Engineer: This site on a flavoprotein from Amycolatopsis mixes acidic side chains, histidines, hydrophobic groups and exposed backbone. A binder has to cover the greasy parts while repaying each polar group for the water it loses. Ours is a nanobody, numbered sequentially along the chain, as is the target.

The target is: MSSERRGGLLISASCDHHDPEQLAVDALGWSGALVKDITLFCSRVSVLAHVDHEAHELRQQTNTPPVVDRPAVAMWEWPEFTAPPSAVKLVAVMAIGSRWQSAMKAVSGFAGFSSTVLILPQDAPAPSSCVAMAERYGVWVVRSGRAGAVIDHQGRVGPVATSRPTTVTRWTEELVYARLVQDGLIEASPAR

The starting nanobody is: QVQLQESGGGLVQPGGSLRLSCAASGSISSFNSMGWYRQPPGKQREWVATIYRGGNTEYADSVKGRFAISRDNAKNTVYLQMNDLKPEDTAVYYCNAHSRSGRSWGQGTQVTVSS

How does it sit?

Analyst: Its CDR1 and CDR3 meet the target's stretch from Asp183 to Glu187, while CDR2 lies against the target's Gln22, Gly32 and His50. All the structures and binding effects here are computed predictions, not measurements. Each variant is compared with its parent, the best design so far.

Engineer: Take R103K. Arg103 in CDR3 lies against the target's Glu187 and forms a salt bridge with it. What does lysine do?

Analyst: Predicted affinity is essentially unchanged, and the parent stays. Lysine keeps both the packing and the salt bridge, so either positive side chain seems to serve.

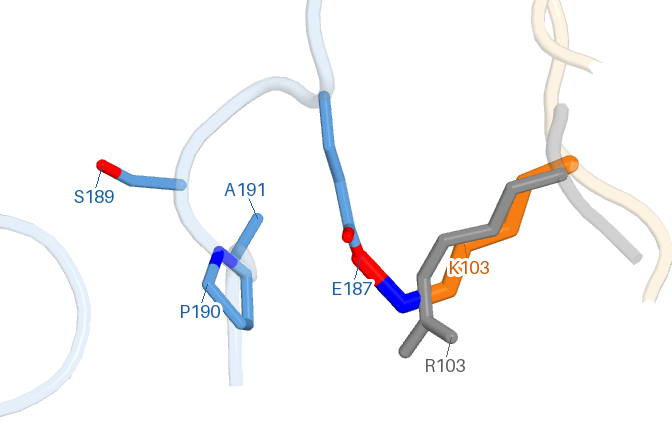
R103K near the target's Glu187 and Ser189, with the old side chain gray, the new one orange and target residues blue. Each close-up shows one of several predicted models, with close polar atoms joined by dashes; the text follows the consensus of the predictions, so the two can differ.

Engineer: What about N32Y? Asn32 in CDR1 hydrogen-bonds to the backbone of the target's Asp183 and rests on Leu185.

Analyst: That is a large predicted loss, so Asn32 stays. The variant has no reliable placement on the target. Possibly the ring is too bulky where a small amide reaches the backbone.

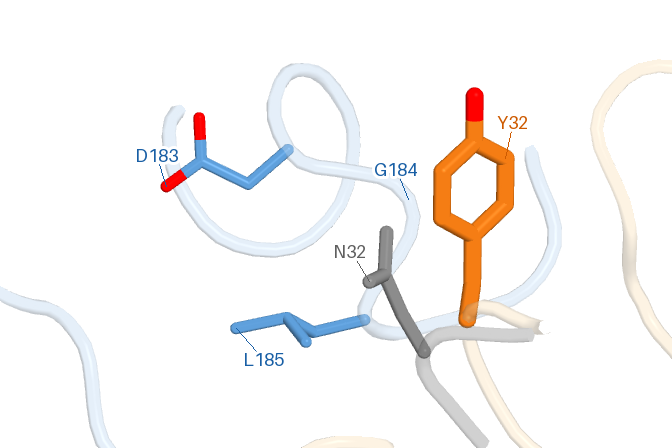
N32Y beside the target's Asp183, Gly184 and Leu185.

Engineer: And R103S, replacing the arginine that pairs with the target's Glu187?

Analyst: Predicted affinity rises sharply, and this becomes the parent. Serine only grazes Glu187, so the contacts don't explain the gain. An exposed salt bridge can be worth little once the costs of shedding water and immobilizing a long side chain are paid.

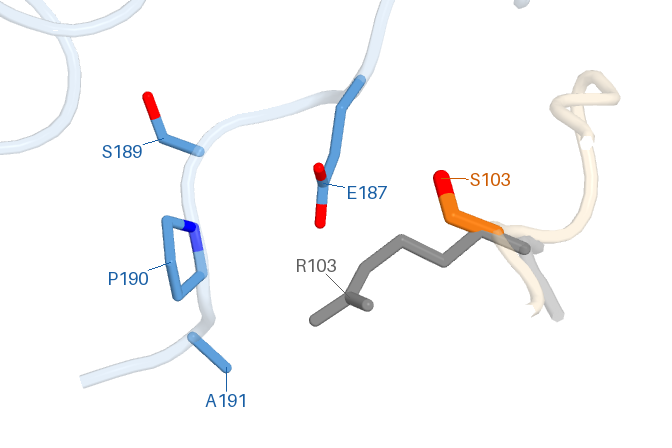
R103S near the target's Glu187, Ser189 and Pro190.

Engineer: How does G55H/R100L/S103L fare? Gly55 has no lasting target contact, Arg100 packs and forms a salt bridge with the target's Asp183, and Ser103 brushes Glu187.

Analyst: It is much less likely to bind, by the model, and is dropped. No dependable pose emerges. Leucines may be poor company for those carboxylates, or the CDR2 turn may need glycine's flexibility, but the mutations can't be judged separately.

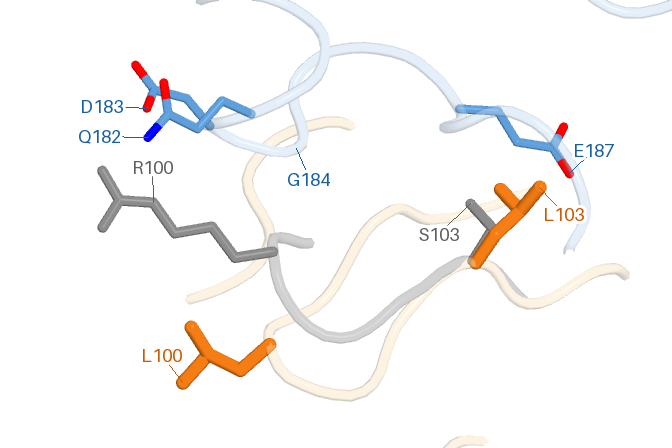
R100L/S103L near the target's Asp183 and Glu187, with the variant laid onto the parent's pose.

Engineer: Consider G54D. In this parent, Gly54 of CDR2 makes only glancing contact with the target's Gln22.

Analyst: The result is a predicted loss, so glycine remains. The nanobody adopts a different pose, in which Asp54 has no consistent partner. The added charge may be hard to accommodate in this parent's arrangement.

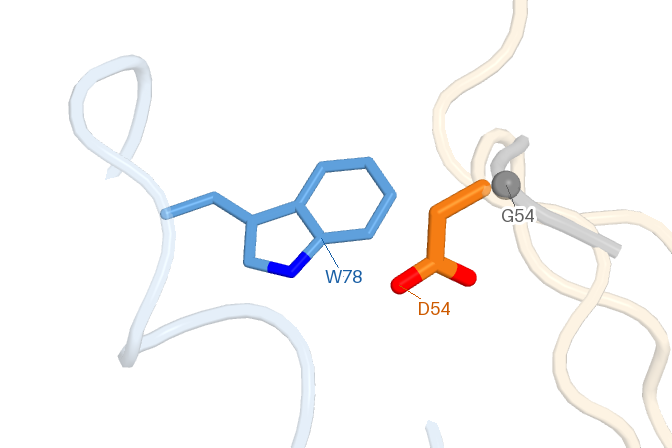
G54D with the target's Trp78 drawn and the old binder laid onto the new pose.

Engineer: What happens with E58Q/H98L/S103K? Glu58 rests on the target's Gly32 and hydrogen-bonds to His50 and the Val51 backbone. His98 lies on the target's Ile186 and Glu187, and Ser103 skims Glu187.

Analyst: The set is predicted to boost binding, and all three mutations carry forward. Gln58 packs against His50 and keeps the Val51 bond, Leu98 covers the same residues as histidine did, and Lys103 just reaches the target's Ser189. The binder's Thr57 also gains a backbone-to-backbone hydrogen bond with Gly32. A neutral amide and a greasier side chain may be cheaper to bury, though this variant alone can't assign credit.

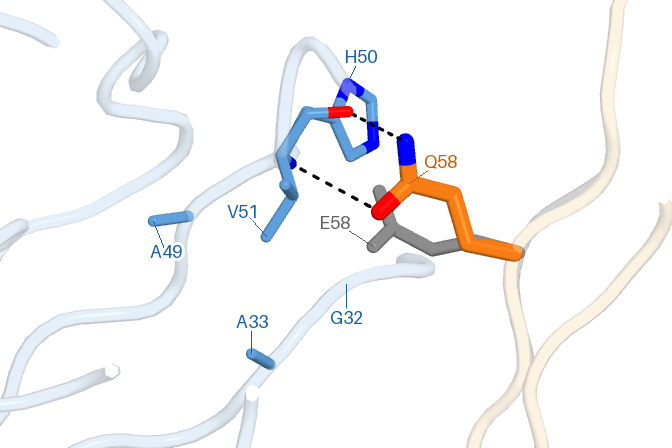
E58Q beside the target's Gly32, His50 and Val51.

Engineer: Then Q58E by itself? Gln58 is packed against the target's His50 and bonded to the Val51 backbone.

Analyst: Predicted affinity falls steeply, so Gln58 stays. Yet glutamate keeps those contacts and regains the His50 hydrogen bond and Gly32 packing. Elsewhere, the binder's Lys103 replaces its Trp105 against Glu187. The likely lesson is that partly burying a carboxylate here costs more than the extra bond repays. Glutamine is nearly the same shape without the charge.

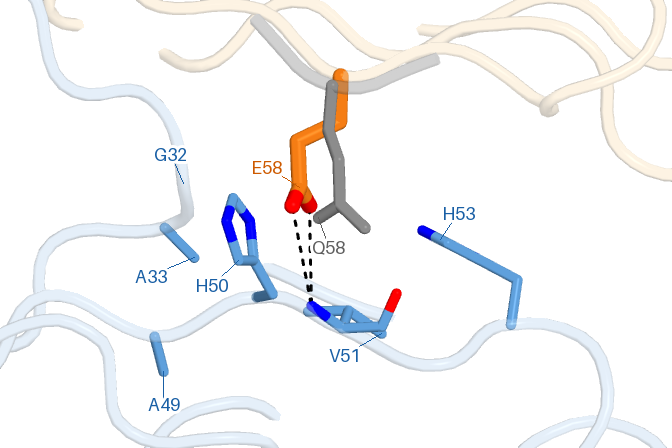
Q58E among the target's Gly32, His50, Val51 and His53.

Engineer: What of S99D? Ser99 in CDR3 lightly touches the target's Asp183 and Gly184.

Analyst: Predicted binding holds about level, and the parent is kept. Asp99 only brushes Gly184, and Lys103 again takes over from Trp105 at the target's Glu187. This position probably lies far enough toward the edge for a charge to stay hydrated.

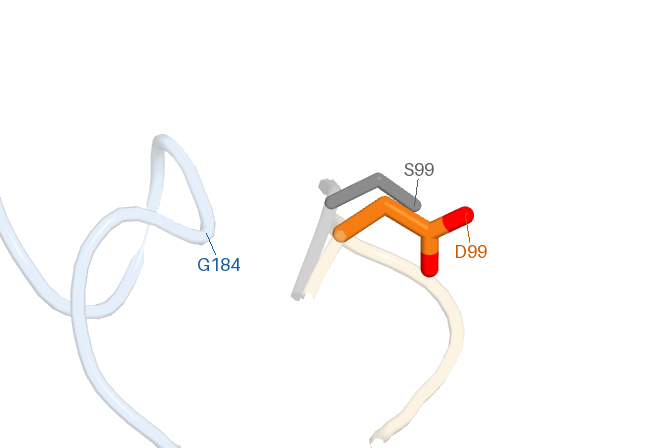
S99D next to the target's Gly184.

Engineer: Now S33G/N56F/N96E. Ser33 rests on the target's Leu185 and bonds to its backbone. Asn56 hydrogen-bonds to the target's Gln22 and Gly32 backbone, and Asn96 to Glu187.

Analyst: Together they give a large predicted loss and are discarded. The pose is too uncertain to read. Glycine and phenylalanine lack side-chain hydrogen-bonding groups, and Glu96 could repel Glu187, so any of them might be responsible.

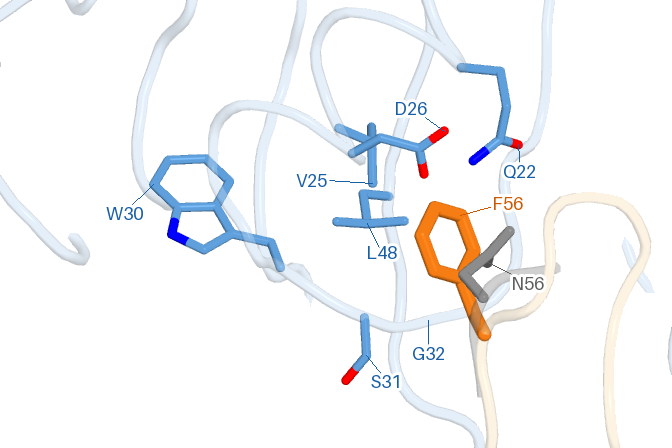
N56F near the target's Gln22, Val25, Ser31 and Gly32.

Engineer: And N32L/G54L/L98Y? Asn32 holds the target's Asp183 backbone and Leu185, Gly54 grazes Gln22, and Leu98 covers Ile186 and Glu187.

Analyst: This combination is predicted to diminish binding greatly, leaving the parent in place. It finds no trustworthy pose. Leucine cannot make Asn32's bond, and the bulk added at 54 and 98 may crowd the interface, but no single cause is isolated.

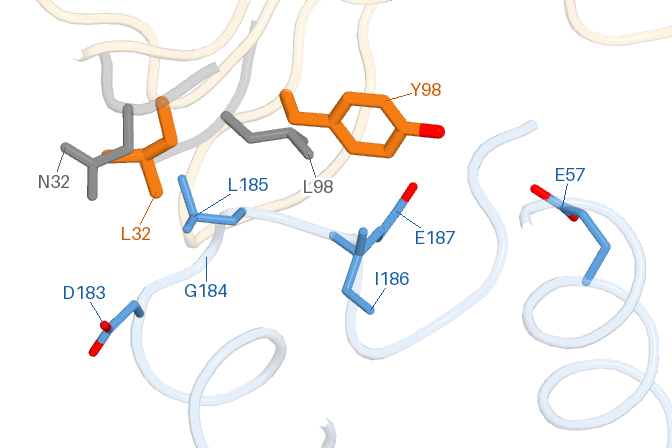
N32L/L98Y along the target's stretch from Asp183 to Glu187.

Engineer: What does N32A do? It trims the amide that bonds to the target's Asp183 backbone and lies against Leu185.

Analyst: Predicted affinity falls, and asparagine is retained. Ala32 still touches Leu185, but the hydrogen bond is gone. The binder's Ser33 and Tyr52 also lose their hold on Leu185, although Lys103 settles against Glu187. Since small and large replacements both fare worse, the amide probably helps align its neighbors with this target loop.

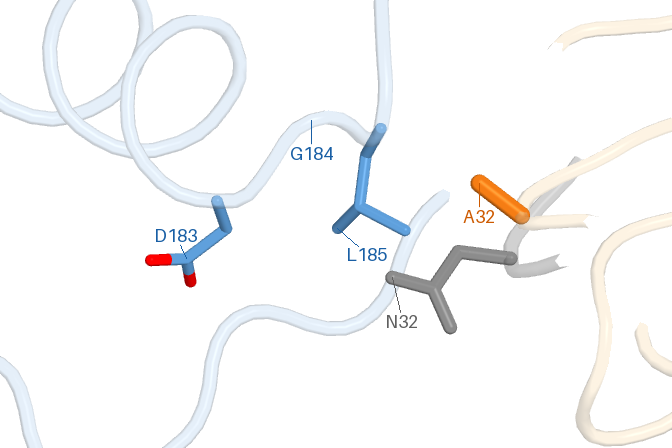
N32A beside the target's Asp183, Gly184 and Leu185.

Engineer: How about G54D on the current parent, where Gly54 still just skims the target's Gln22?

Analyst: This time there is a predicted gain, and Asp54 joins the parent. It only brushes the target's Gln22 and Leu34, but the pose shifts. Asn32 now packs on Gly184 and bonds to its backbone, and Leu98 reaches Leu185. In exchange, Ser33's packing on Leu185, Asn56's bond to Gly32 and Arg100's packing on Asp183 are lost. The benefit seems to come from reseating the nanobody, and it depends on the changes at 58, 98 and 103 that distinguish this parent from the earlier one.

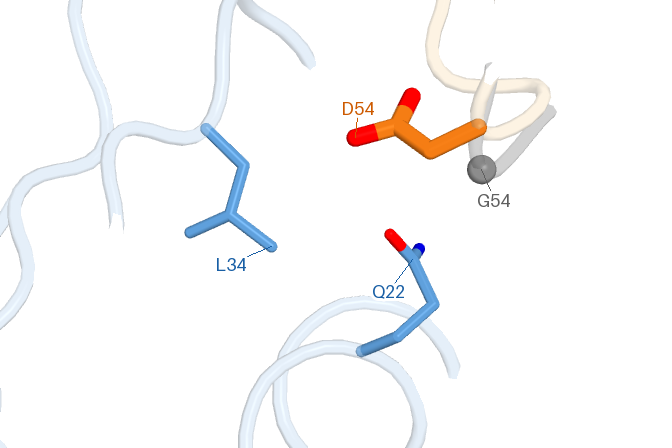
G54D near the target's Gln22 and Leu34.

Engineer: And Q58E in this setting? Gln58 still meets the target's His50 and Val51 backbone.

Analyst: The variant is far less likely to bind, by the model, so glutamine stays. The pose moves, and glutamate again adds Gly32 packing and a His50 hydrogen bond. The same result in both backgrounds supports the idea that charge is costly at this spot.

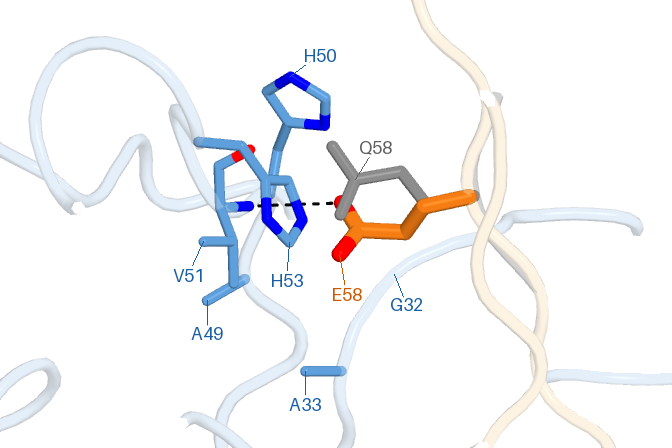
Q58E beside the target's Gly32, Ala33, His50 and Val51.

Engineer: Take S33R/D54Y/T57V. Ser33 now lightly touches the target's Leu185, Asp54 grazes Gln22 and Leu34, and Thr57 pairs backbone to backbone with Gly32.

Analyst: Predicted affinity drops a long way, and none is kept. Arg33 forms a salt bridge with the target's Glu187, Tyr54 skims Gln22 and Leu185, and Val57 preserves the backbone bond. However, the pose shifts and Leu98 comes off Leu185. The larger side chains may disturb packing that matters more than the new ion pair, though their effects are entangled.

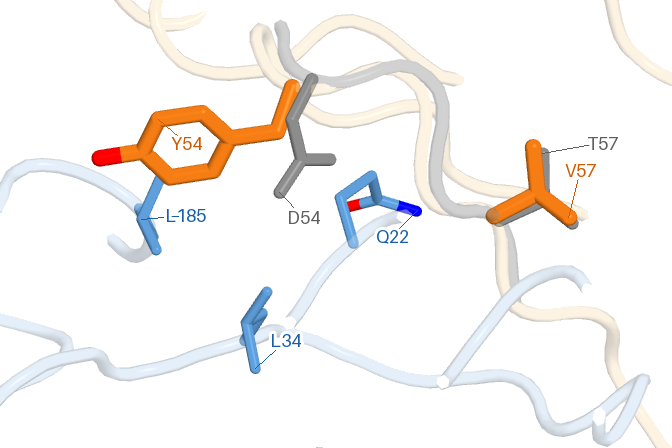
D54Y/T57V with the target's Gln22, Leu34 and Leu185.

Engineer: What about N56Y? Asn56 hydrogen-bonds to the target's Gln22.

Analyst: It brings a large predicted loss, so Asn56 remains. Tyrosine gives up that bond and lies on the target's Ser31 and Gly32. In the shifted pose, Ser33 bonds to the Gly184 backbone and packs on Leu185, and the binder's Trp47 backbone bonds to the target's Glu57. But Asn32 leaves Gly184 and Tyr52 leaves Gly32. The ring seems to displace contacts that a compact amide allows.

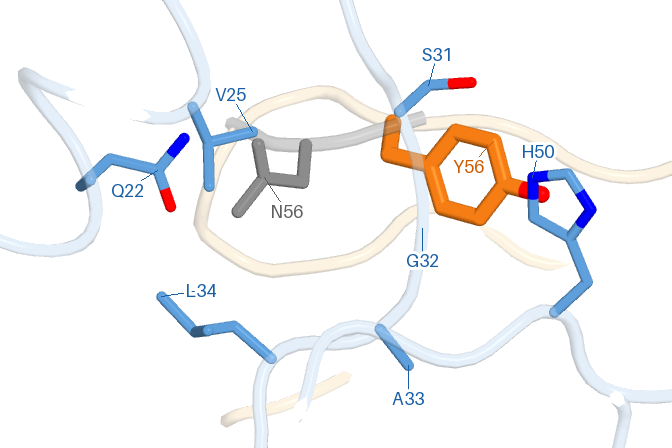
N56Y near the target's Gln22, Ser31 and Gly32.

Engineer: And T50F/Y52R/Q58M? Thr50 brushes the target's His53, Tyr52 covers Gly32, Ala33 and Leu185, and Gln58 meets His50 and the Val51 backbone.

Analyst: These are predicted to diminish binding severely, and the parent stands. No convincing pose forms. Arginine puts charge on a largely nonpolar patch, methionine forfeits the amide's bond, and phenylalanine adds bulk, all plausible but unseparated causes.

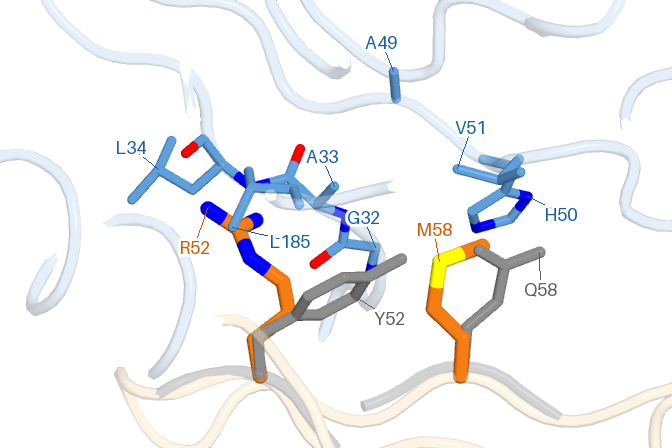
Y52R/Q58M near the target's Gly32, Ala33, His50 and Leu185, with the variant laid onto the parent's pose.

Engineer: Which design comes out best overall?

Analyst: The one carrying G54D/E58Q/H98L/R103K, a large predicted gain over the start, with a confidently modelled interface.

Its sequence is: QVQLQESGGGLVQPGGSLRLSCAASGSISSFNSMGWYRQPPGKQREWVATIYRDGNTQYADSVKGRFAISRDNAKNTVYLQMNDLKPEDTAVYYCNALSRSGKSWGQGTQVTVSS

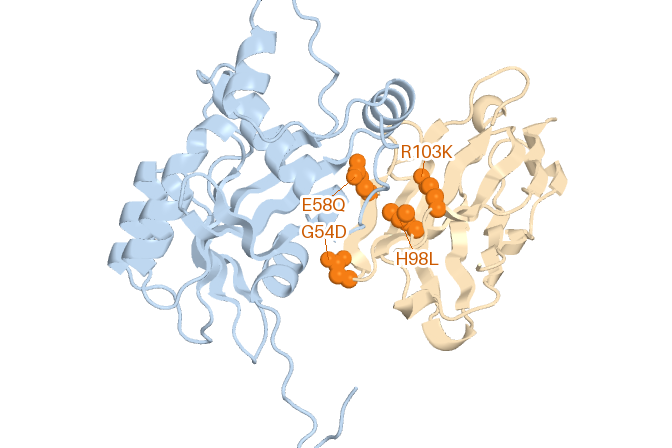
The final complex, with the target pale blue, the binder pale orange and side chains that differ from the start as orange spheres.

Engineer: So what does this target want from a binder?

Analyst: The predictions favor compact, neutral amides at the polar anchors: the binder's Asn32 at the target's Gly184 backbone, Asn56 at Gln22, and Gln58 at His50 and the Val51 backbone. The binder's Thr57 adds backbone pairing with Gly32.

The favored design gets its packing from aromatic Tyr52 over the target's Gly32, Ala33 and Leu185, from Leu98 along Leu185 to Glu187, and from framework Trp47 on His53, although none of these is varied alone. Lys103 ends in a salt bridge with the target's Glu187, but serine's earlier predicted gain suggests that pairing is optional. Asp54 is favored only in the later background.

The predictions argue against glutamate at binder position 58, bulky rings at 32 or 56, and removing the amide at 32. Extra hydrogen bonds and salt bridges appear worthwhile only when they leave the surrounding fit intact and repay the cost of burying their charge.